A protein surface that combines an exposed β-strand edge with a partly nonpolar helix poses a double problem. A partner has to satisfy the strand's backbone hydrogen bonds while covering the helix with side chains of suitable shape, all without stranding nearby charges. Large ribosomal subunit protein uL1 presented such a site to a 77-residue minibinder. The structures and outcomes described here all came from computation, with no assay behind them.

Target sequence: MVKEVSYAKFDATIEAHLNLGIDPRKADQQVRGTVALPNGTGKNVRVLVLAESVGQKNALEAGADYVGLDDLIEKIQGGWFEFDATIATTLVMRKVGRLGRLLGPRGLMPSPKAGTVVPEEDVGRAVGELKGGRVEFRLDRTSNIHVTIGKSSFTKEALYQNFSALMEAIVTARPSAAKGQYIHSITLAPTMGAGIKVDQVRASQLRTS

Starting binder: DEAIEELREKLREGKVNLKEFEEVFGDYDTDDDSELIEMLRDALEFFLYVREPGDILRIDIYEEDGETEVDIRLLDN

Modelled complex:
Amino acid sequence: MVKEVSYAKFDATIEAHLNLGIDPRKADQQVRGTVALPNGTGKNVRVLVLAESVGQKNALEAGADYVGLDDLIEKIQGGWFEFDATIATTLVMRKVGRLGRLLGPRGLMPSPKAGTVVPEEDVGRAVGELKGGRVEFRLDRTSNIHVTIGKSSFTKEALYQNFSALMEAIVTARPSAAKGQYIHSITLAPTMGAGIKVDQVRASQLRTS
Amino acid sequence: DEAIEELREKLREGKVNLKEFEEVFGDYDTDDDSELIEMLRDALEFFLYVREPGDILRIDIYEEDGETEVDIRLLDN
């Protein structure tokens, strides 16, 4: 048994599930939006920032995982892709554009449309958004919203603050056409980890203890 | 506080309704969205205080006889 086959304790994802009293089929009763969770979701997003000196400083202060320019470009050209998201400043896009052939197919190319090409003063905000401080919510066809609010390892206070921010955002997103009780139910549940749920067949085949 | 422990026992046995919750946490105007949010925050805080690993919190908010009713319960995993 060379590879570890690990039942290692799972830091389960905590999800909030809300049933709303609105009709998702009606165009004027749609609910969607984003919310900044003050404590993040616990997702380990590795953020790479391509910038010059001021942008690099802002990226480091915001907690980016990899910060630089020419050195990182060279690493990427050499086949290094051990990051999950990329931010570039507008000032450096001439140099970054030539990475499009390598980053584009992997979904790692920064773009203004995705909010990942930004002025130097916005680098900090962009890093924070990518580090998982921002979640999207959208009413599905069964009038439910499903949102990750953290991990089981989060402190009570961290989960409480995230939940509070989510609730404020959902109430603010209430359509004017909605009538009656807006929120019908709320469920807070741990999951066995998103990866385990997706790979249940594979995990069973590995014979975990 | 004995009131909180009694509420915990009721939650473990089945469910806690709004009146029982309000006996401990104070009254809420559930027609006011901000007071409804406050009640939900208090319910979450209470759940986090009493939870055991694997507990699933379920809160139902509905209308019965023209009045808003709330049920707070734990679901089995």

Initially, the binder's third helix lay along the target's helix, with Ile37 against Val171, Leu44 against Tyr160, Phe163 and Leu188, and Leu48 against Lys156 and Leu159. Its second strand paired with the target's backbone at His184, Ile186 and Leu188. Each round made replacements in the running best and was compared with it.

## Round 1: Away from the interface

The binder replacements p.Asp29Asn, p.Ser34Glu and p.Glu64Lys together ranked far worse. None of the original residues, located in a loop, the third helix and the second strand respectively, had touched the target consistently. The variant could not be placed with confidence, a result the contacts did not explain.

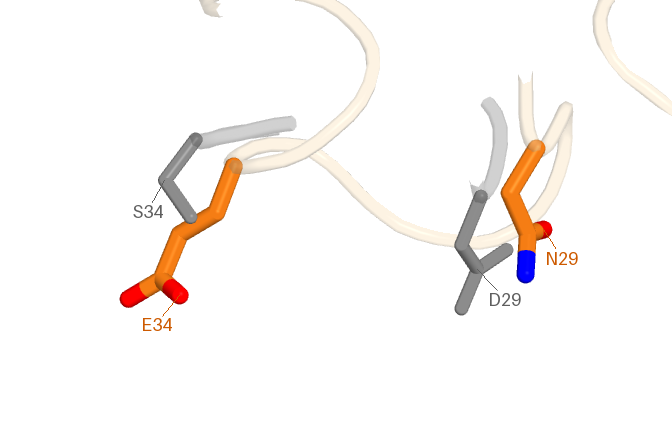
The replacements p.Asp29Asn and p.Ser34Glu are overlaid on the earlier pose, old side chains gray and new ones orange, with no target residue (otherwise blue) near enough to draw. The close-ups each come from a single predicted structure, whose polar contacts are dashed; the description keeps to bonds found in a majority of the models.

## Round 2: The pairing strand

With p.Leu57Lys and p.Arg58Met, the modelled interaction became much weaker. Leu57 had met the target's Leu188 through both backbone hydrogen bonding and packing, while Arg58 had hydrogen-bonded to Thr187. No reliable pose emerged. Lysine may have brought charge into a nonpolar spot, and methionine lacked arginine's donor groups, but the effects were inseparable.

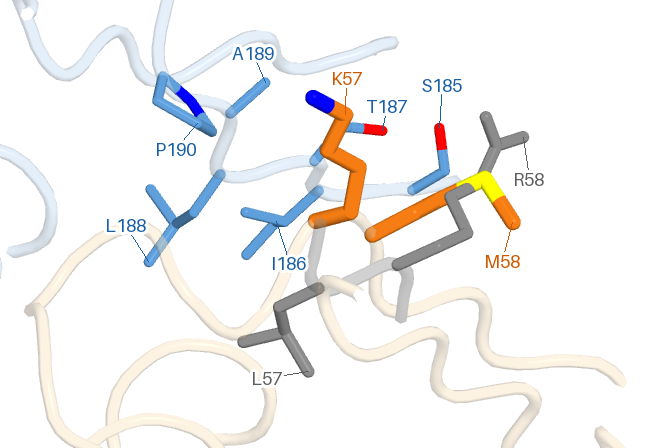
The replacements p.Leu57Lys and p.Arg58Met are overlaid on the earlier pose beside target residues Ser185 to Pro190.

## Round 3: Helix and strand together

Combining p.Asp33Tyr, p.Leu40Ala and p.Ile56Arg gave a design that ranked worse. In the binder's helix, Asp33 had formed a salt bridge with the target's Arg174 and Leu40 had rested on Ile186; in its strand, Ile56 had touched Ala189. The new arrangement was uncertain, though losing an acid and shortening a nonpolar side chain were both plausible costs.

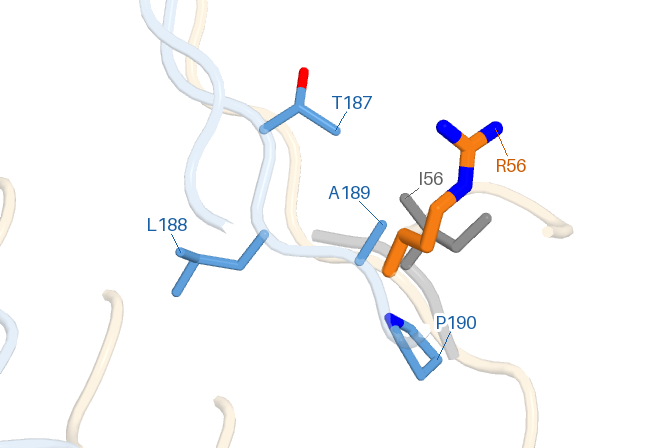
The replacement p.Ile56Arg is overlaid on the earlier pose near target Thr187, Leu188, Ala189 and Pro190.

## Round 4: Aromatic side chains

The set p.Asp33Tyr, p.Arg41Trp and p.Ile59Phe greatly weakened the modelled interaction. Arg41, in the third helix, had lain against the target's Tyr160 and Ser164, hydrogen-bonding to the serine and pairing with Glu168. Ile59 had bonded to the backbone of Ile186. Rings replaced both salt-bridging residues and may also have crowded the interface, but no dependable pose was available to show this.

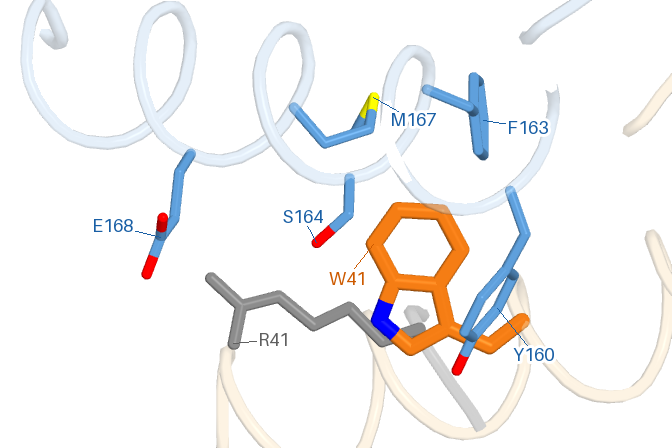
The replacement p.Arg41Trp is shown with target Tyr160, Phe163, Ser164, Met167 and Glu168.

## Round 5: Conservative chemistry

A far worse ranking followed p.Lys10Arg, p.Leu48Val and p.Asp71Glu. Only Leu48 had made steady contact, against the target's Lys156 and Leu159; the others sat in the first helix and third strand. Valine is shorter and less suited to helices than leucine, which might account for the unresolved pose, although it was not tested alone.

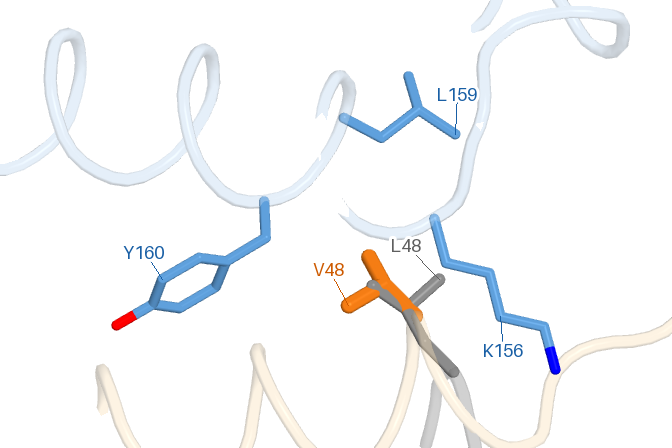
The replacement p.Leu48Val appears beside target Lys156, Leu159 and Tyr160.

## Round 6: Charges on the helix

The pair p.Ser34Glu and p.Ile37Lys left the modelled interaction much weaker. Ile37 had covered the target's Val171, a surface offering no partner for lysine's charge. That mismatch could explain why the binder's placement became uncertain, but Glu34 had also appeared in round 1 and remained a suspect.

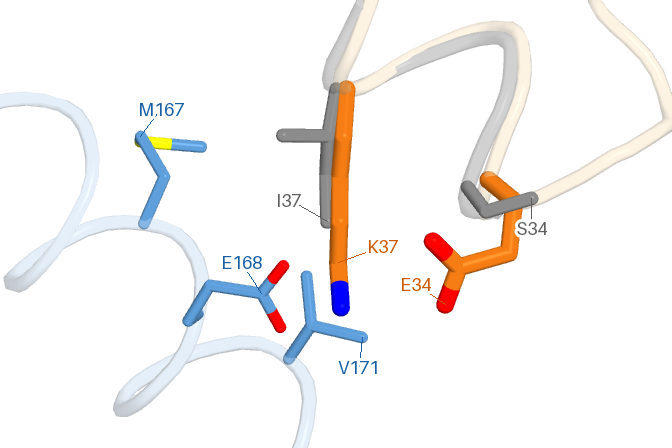
The replacements p.Ile37Lys and p.Ser34Glu are overlaid on the earlier pose near target Met167, Glu168 and Val171.

## Round 7: One base for another

On its own, p.Arg41Lys strengthened the modelled interaction and became the running best. Lysine preserved the packing against the target's Tyr160 and Ser164 and the salt bridge to Glu168, while giving up the hydrogen bond to Ser164. That bond was evidently dispensable. Perhaps the slimmer side chain fitted between the helices more easily than arginine's broad guanidinium group.

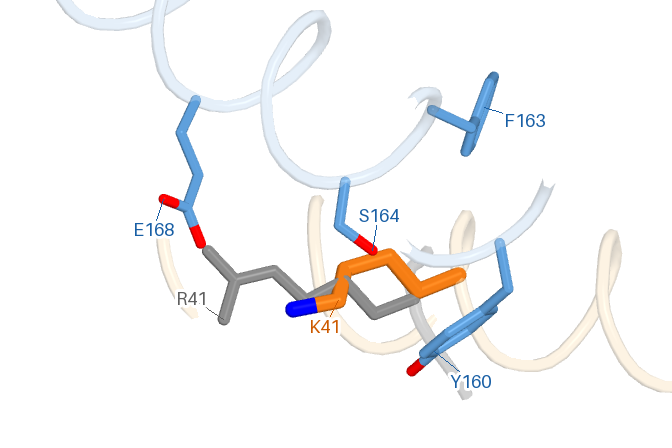
The replacement p.Arg41Lys is shown among target Tyr160, Phe163, Ser164 and Glu168.

## Round 8: Loop and strand

The variant carrying p.Asp55Trp and p.Ile59Met ranked far worse. In the binder's loop, Asp55 had grazed the target's Pro190, and tryptophan merely brushed Pro190 and Leu188. Met59 kept the backbone bond to Ile186, and the binder's Thr68 gained a hydrogen bond to Gln181. These contacts did not explain the decline; an exposed tryptophan or the loss of a strand-favoring isoleucine might have contributed.

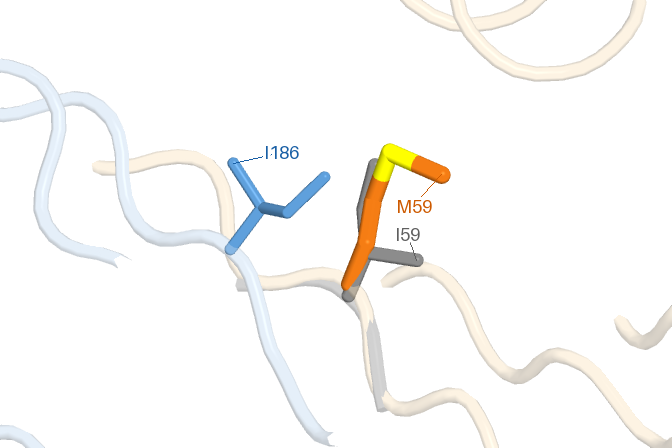
The replacement p.Ile59Met is drawn next to target Ile186.

## Round 9: A smaller strand residue

The single replacement p.Ile56Ser left the ranking essentially unchanged and was not retained. Serine touched the target's Ala189 as isoleucine had, suggesting that this contact did not need a large nonpolar side chain.

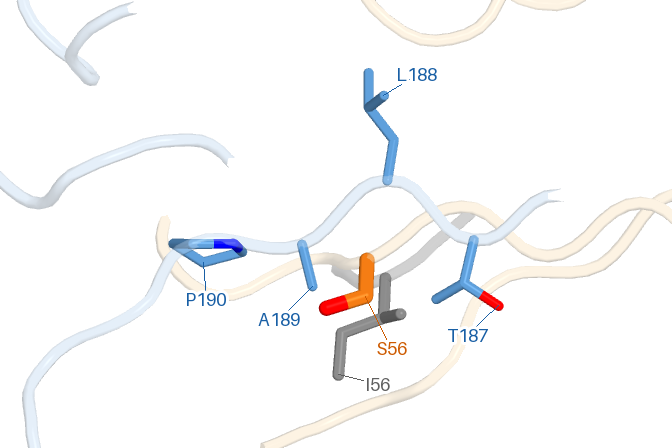
The replacement p.Ile56Ser is shown with target Thr187, Leu188, Ala189 and Pro190.

## Round 10: The middle of the helix

Together, p.Ile37Leu and p.Leu44Pro made the modelled interaction far weaker. In the running best, Ile37 lay against the target's Met167 and Val171, and Leu44 against Tyr160, Phe163 and Leu188. The variant had no trustworthy pose. Proline was the likelier cause, since it lacks the amide hydrogen a helix needs and could hardly fill leucine's space.

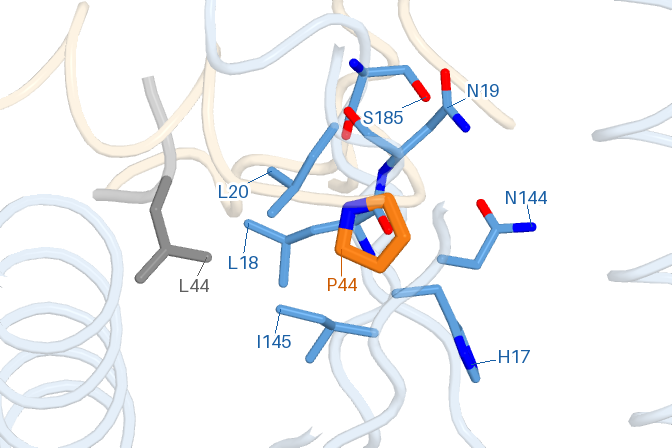
The replacement p.Leu44Pro is overlaid on the earlier pose, with target His17 to Leu20, Asn144, Ile145 and Ser185 drawn.

## Round 11: An imidazole at position 40

With p.Leu40His alone, the design ranked far worse. Leucine had reached from the binder's helix to the target's Ile186, whereas the histidine variant found no convincing placement. A polar, rigid ring probably suited this hydrocarbon surface poorly.

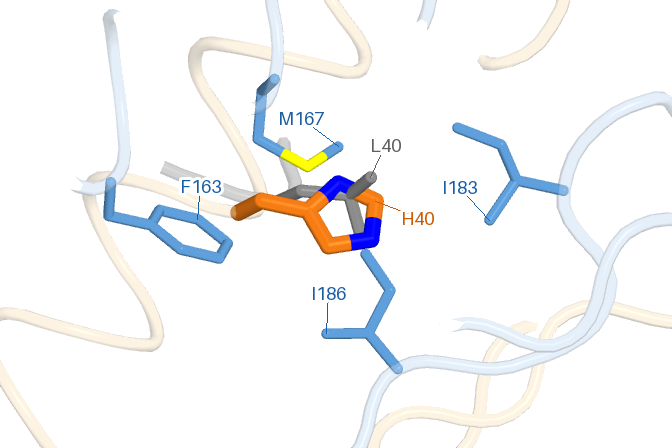
The replacement p.Leu40His appears with target Phe163, Met167, Ile183 and Ile186.

## Round 12: More nonpolar surface

The modelled interaction weakened sharply with p.Asp33Val, p.Leu40Trp and p.Asn77Phe. Asp33 had touched the target's Val171 and paired with Arg174, Leu40 had met Ile186, and the terminal Asn77 had only skimmed Gln200. The resulting pose was unreliable. Valine could not form the salt bridge, and tryptophan may have been too large for position 40.

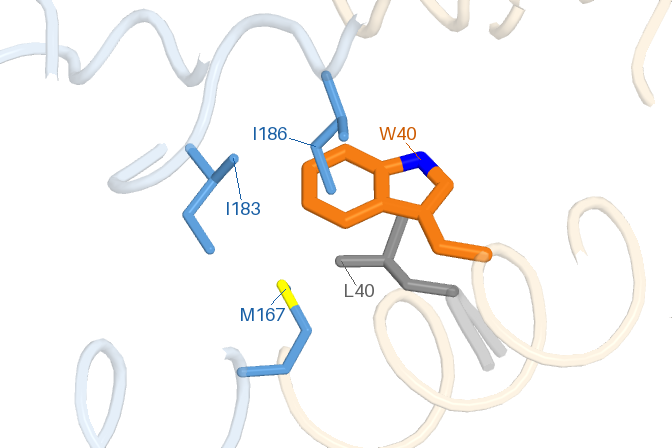
The replacement p.Leu40Trp is shown near target Met167, Ile183 and Ile186.

## Round 13: Near the target's loop

Introducing p.Leu36Asn and p.Ile61Phe produced a far worse ranking. The helix residue Leu36 had made only glancing contact with the target's Gln181. The strand residue Ile61 had packed against Gln181 and Ile183 and bonded to the backbone of His184. The complex became uncertain, possibly because phenylalanine crowded that loop or asparagine unsettled the binder's helix.

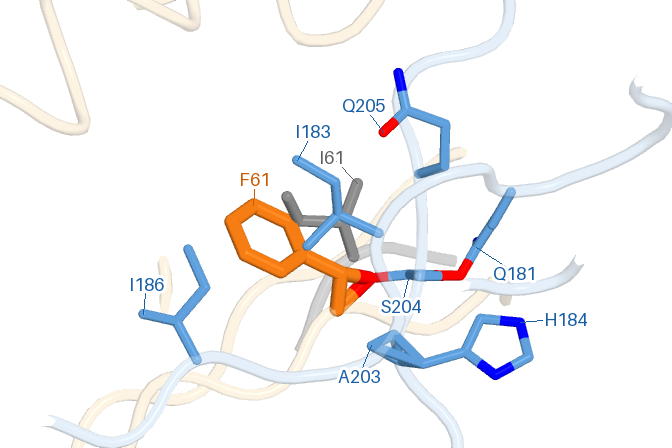
The replacement p.Ile61Phe is shown with target Gln181, Ile183, His184, Ile186 and Ala203 to Gln205.

## Round 14: Two acids and a serine

The combination of p.Asp33Glu, p.Tyr49Asp and p.Ile56Ser ranked better, and all three were carried forward. Tyr49 had scarcely reached the target's Lys156, but aspartate packed against it and formed a salt bridge. At the helix's other end, Glu33 maintained the contacts with Val171 and Arg174. Ser56 still touched Ala189, while the binder's Leu57 lost its packing against Leu188. The new charge pair was an attractive explanation, particularly as Ser56 alone had been neutral, but it was not isolated.

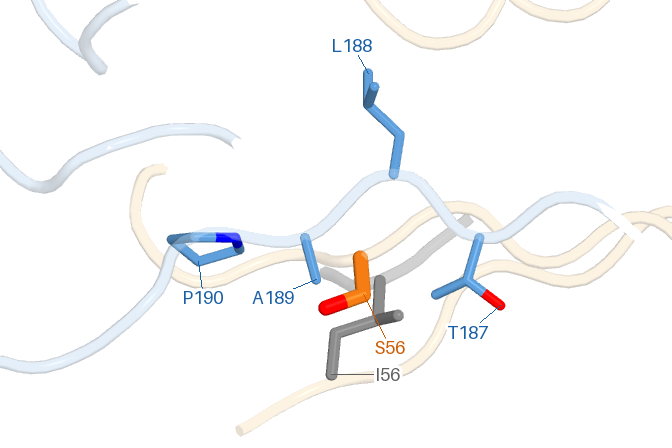
The replacement p.Ile56Ser is drawn beside target residues Thr187 to Pro190.

## Round 15: Outside the contact surface

Adding p.Phe46Met and p.Asp65Asn made the modelled interaction stronger, and this design became the running best. Neither position, one in the third helix and one in a loop, touched the target steadily before or after. The binder's Phe47 also stopped packing against the target's Leu188. The contacts offered no explanation for the gain.

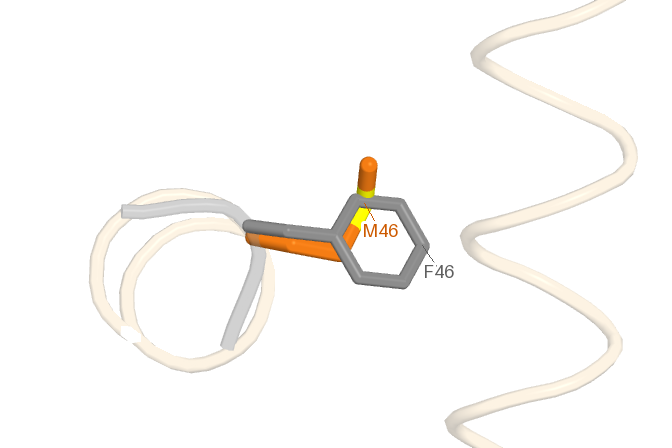
The replacement p.Phe46Met is shown with no target residue close enough to draw.

## Round 16: An isomer at position 37

Tried alone, p.Ile37Leu ranked about level with the running best and was not kept. Leucine still touched the target's Met167 but exchanged Val171 for Glu168. The binder's Lys41 regained its salt bridge to Glu168, which had lapsed in the meantime, and lost a contact with Phe163. This tolerance for leucine further implicated the proline in round 10.

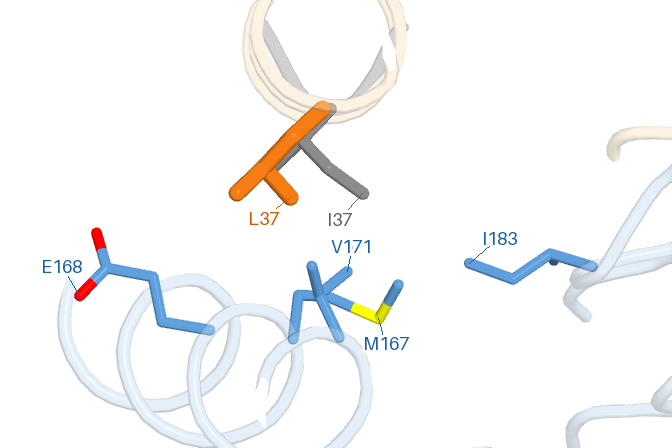
The replacement p.Ile37Leu appears with target Met167, Glu168, Val171 and Ile183.

## Round 17: Larger side chains

With p.Glu33Tyr, p.Ser56Met and p.Asn77Trp, the modelled interaction was much weaker. Tyr33 kept contact with the target's Val171, packed against Tyr182 and hydrogen-bonded to its backbone, but gave up the Arg174 salt bridge. Met56 still met Ala189, and Trp77 found no steady partner. Binder residues Leu40 and Leu57 gained packing, while Lys41, Leu48 and Asp49 lost some. The missing charge pair may have outweighed the new contacts, though the accompanying replacements prevented a firm attribution.

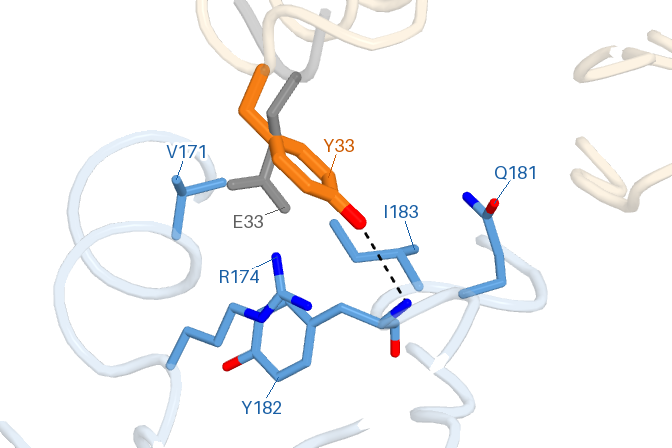
The replacement p.Glu33Tyr is shown with target Val171, Arg174, Gln181, Tyr182 and Ile183.

## The resulting design

The best design overall came from round 15. It carried p.Asp33Glu, p.Arg41Lys, p.Phe46Met, p.Tyr49Asp, p.Ile56Ser and p.Asp65Asn, ranked far better than the starting binder, and had a confidently predicted interface.

Final binder: DEAIEELREKLREGKVNLKEFEEVFGDYDTDDESELIEMLKDALEMFLDVREPGDSLRIDIYEENGETEVDIRLLDN

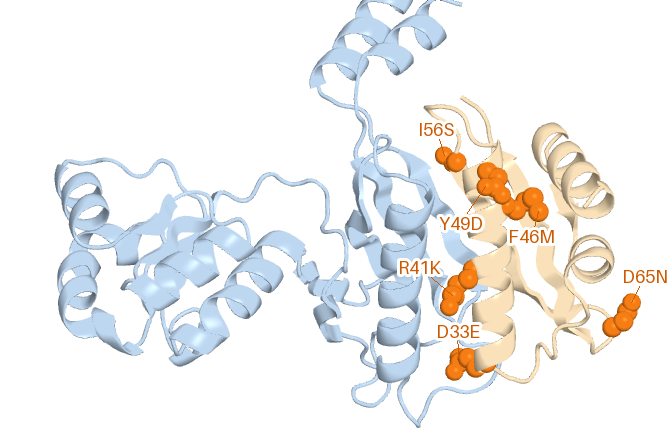
The whole final complex is shown with the target pale blue, the binder pale orange and side chains that differ from the start as orange spheres.

The predictions favored a helix with an aliphatic center and acidic flanks. At the center, binder position 37 took isoleucine or leucine against the target's Met167, and leucines at 40, 44 and 48 covered Ile186, Tyr160, Phe163, Leu188 and Leu159. On the flanks, Glu33 paired with the target's Arg174 and Asp49 with Lys156. Between the helices, position 41 did better with lysine than arginine. Along the strand, Leu57, Ile59 and Ile61 bonded to the target's backbone at Leu188, Ile186 and His184, while position 56 accepted a small polar residue.

The clearest thing to avoid was histidine at position 40. Evidence from combined replacements also argued against proline in the helix, charge or extra bulk on the nonpolar contacts, and removal of the acid at 33, which accompanied a worse ranking every time. The modelled site favored moderately sized nonpolar side chains, an intact strand pairing and complementary charges at its edges.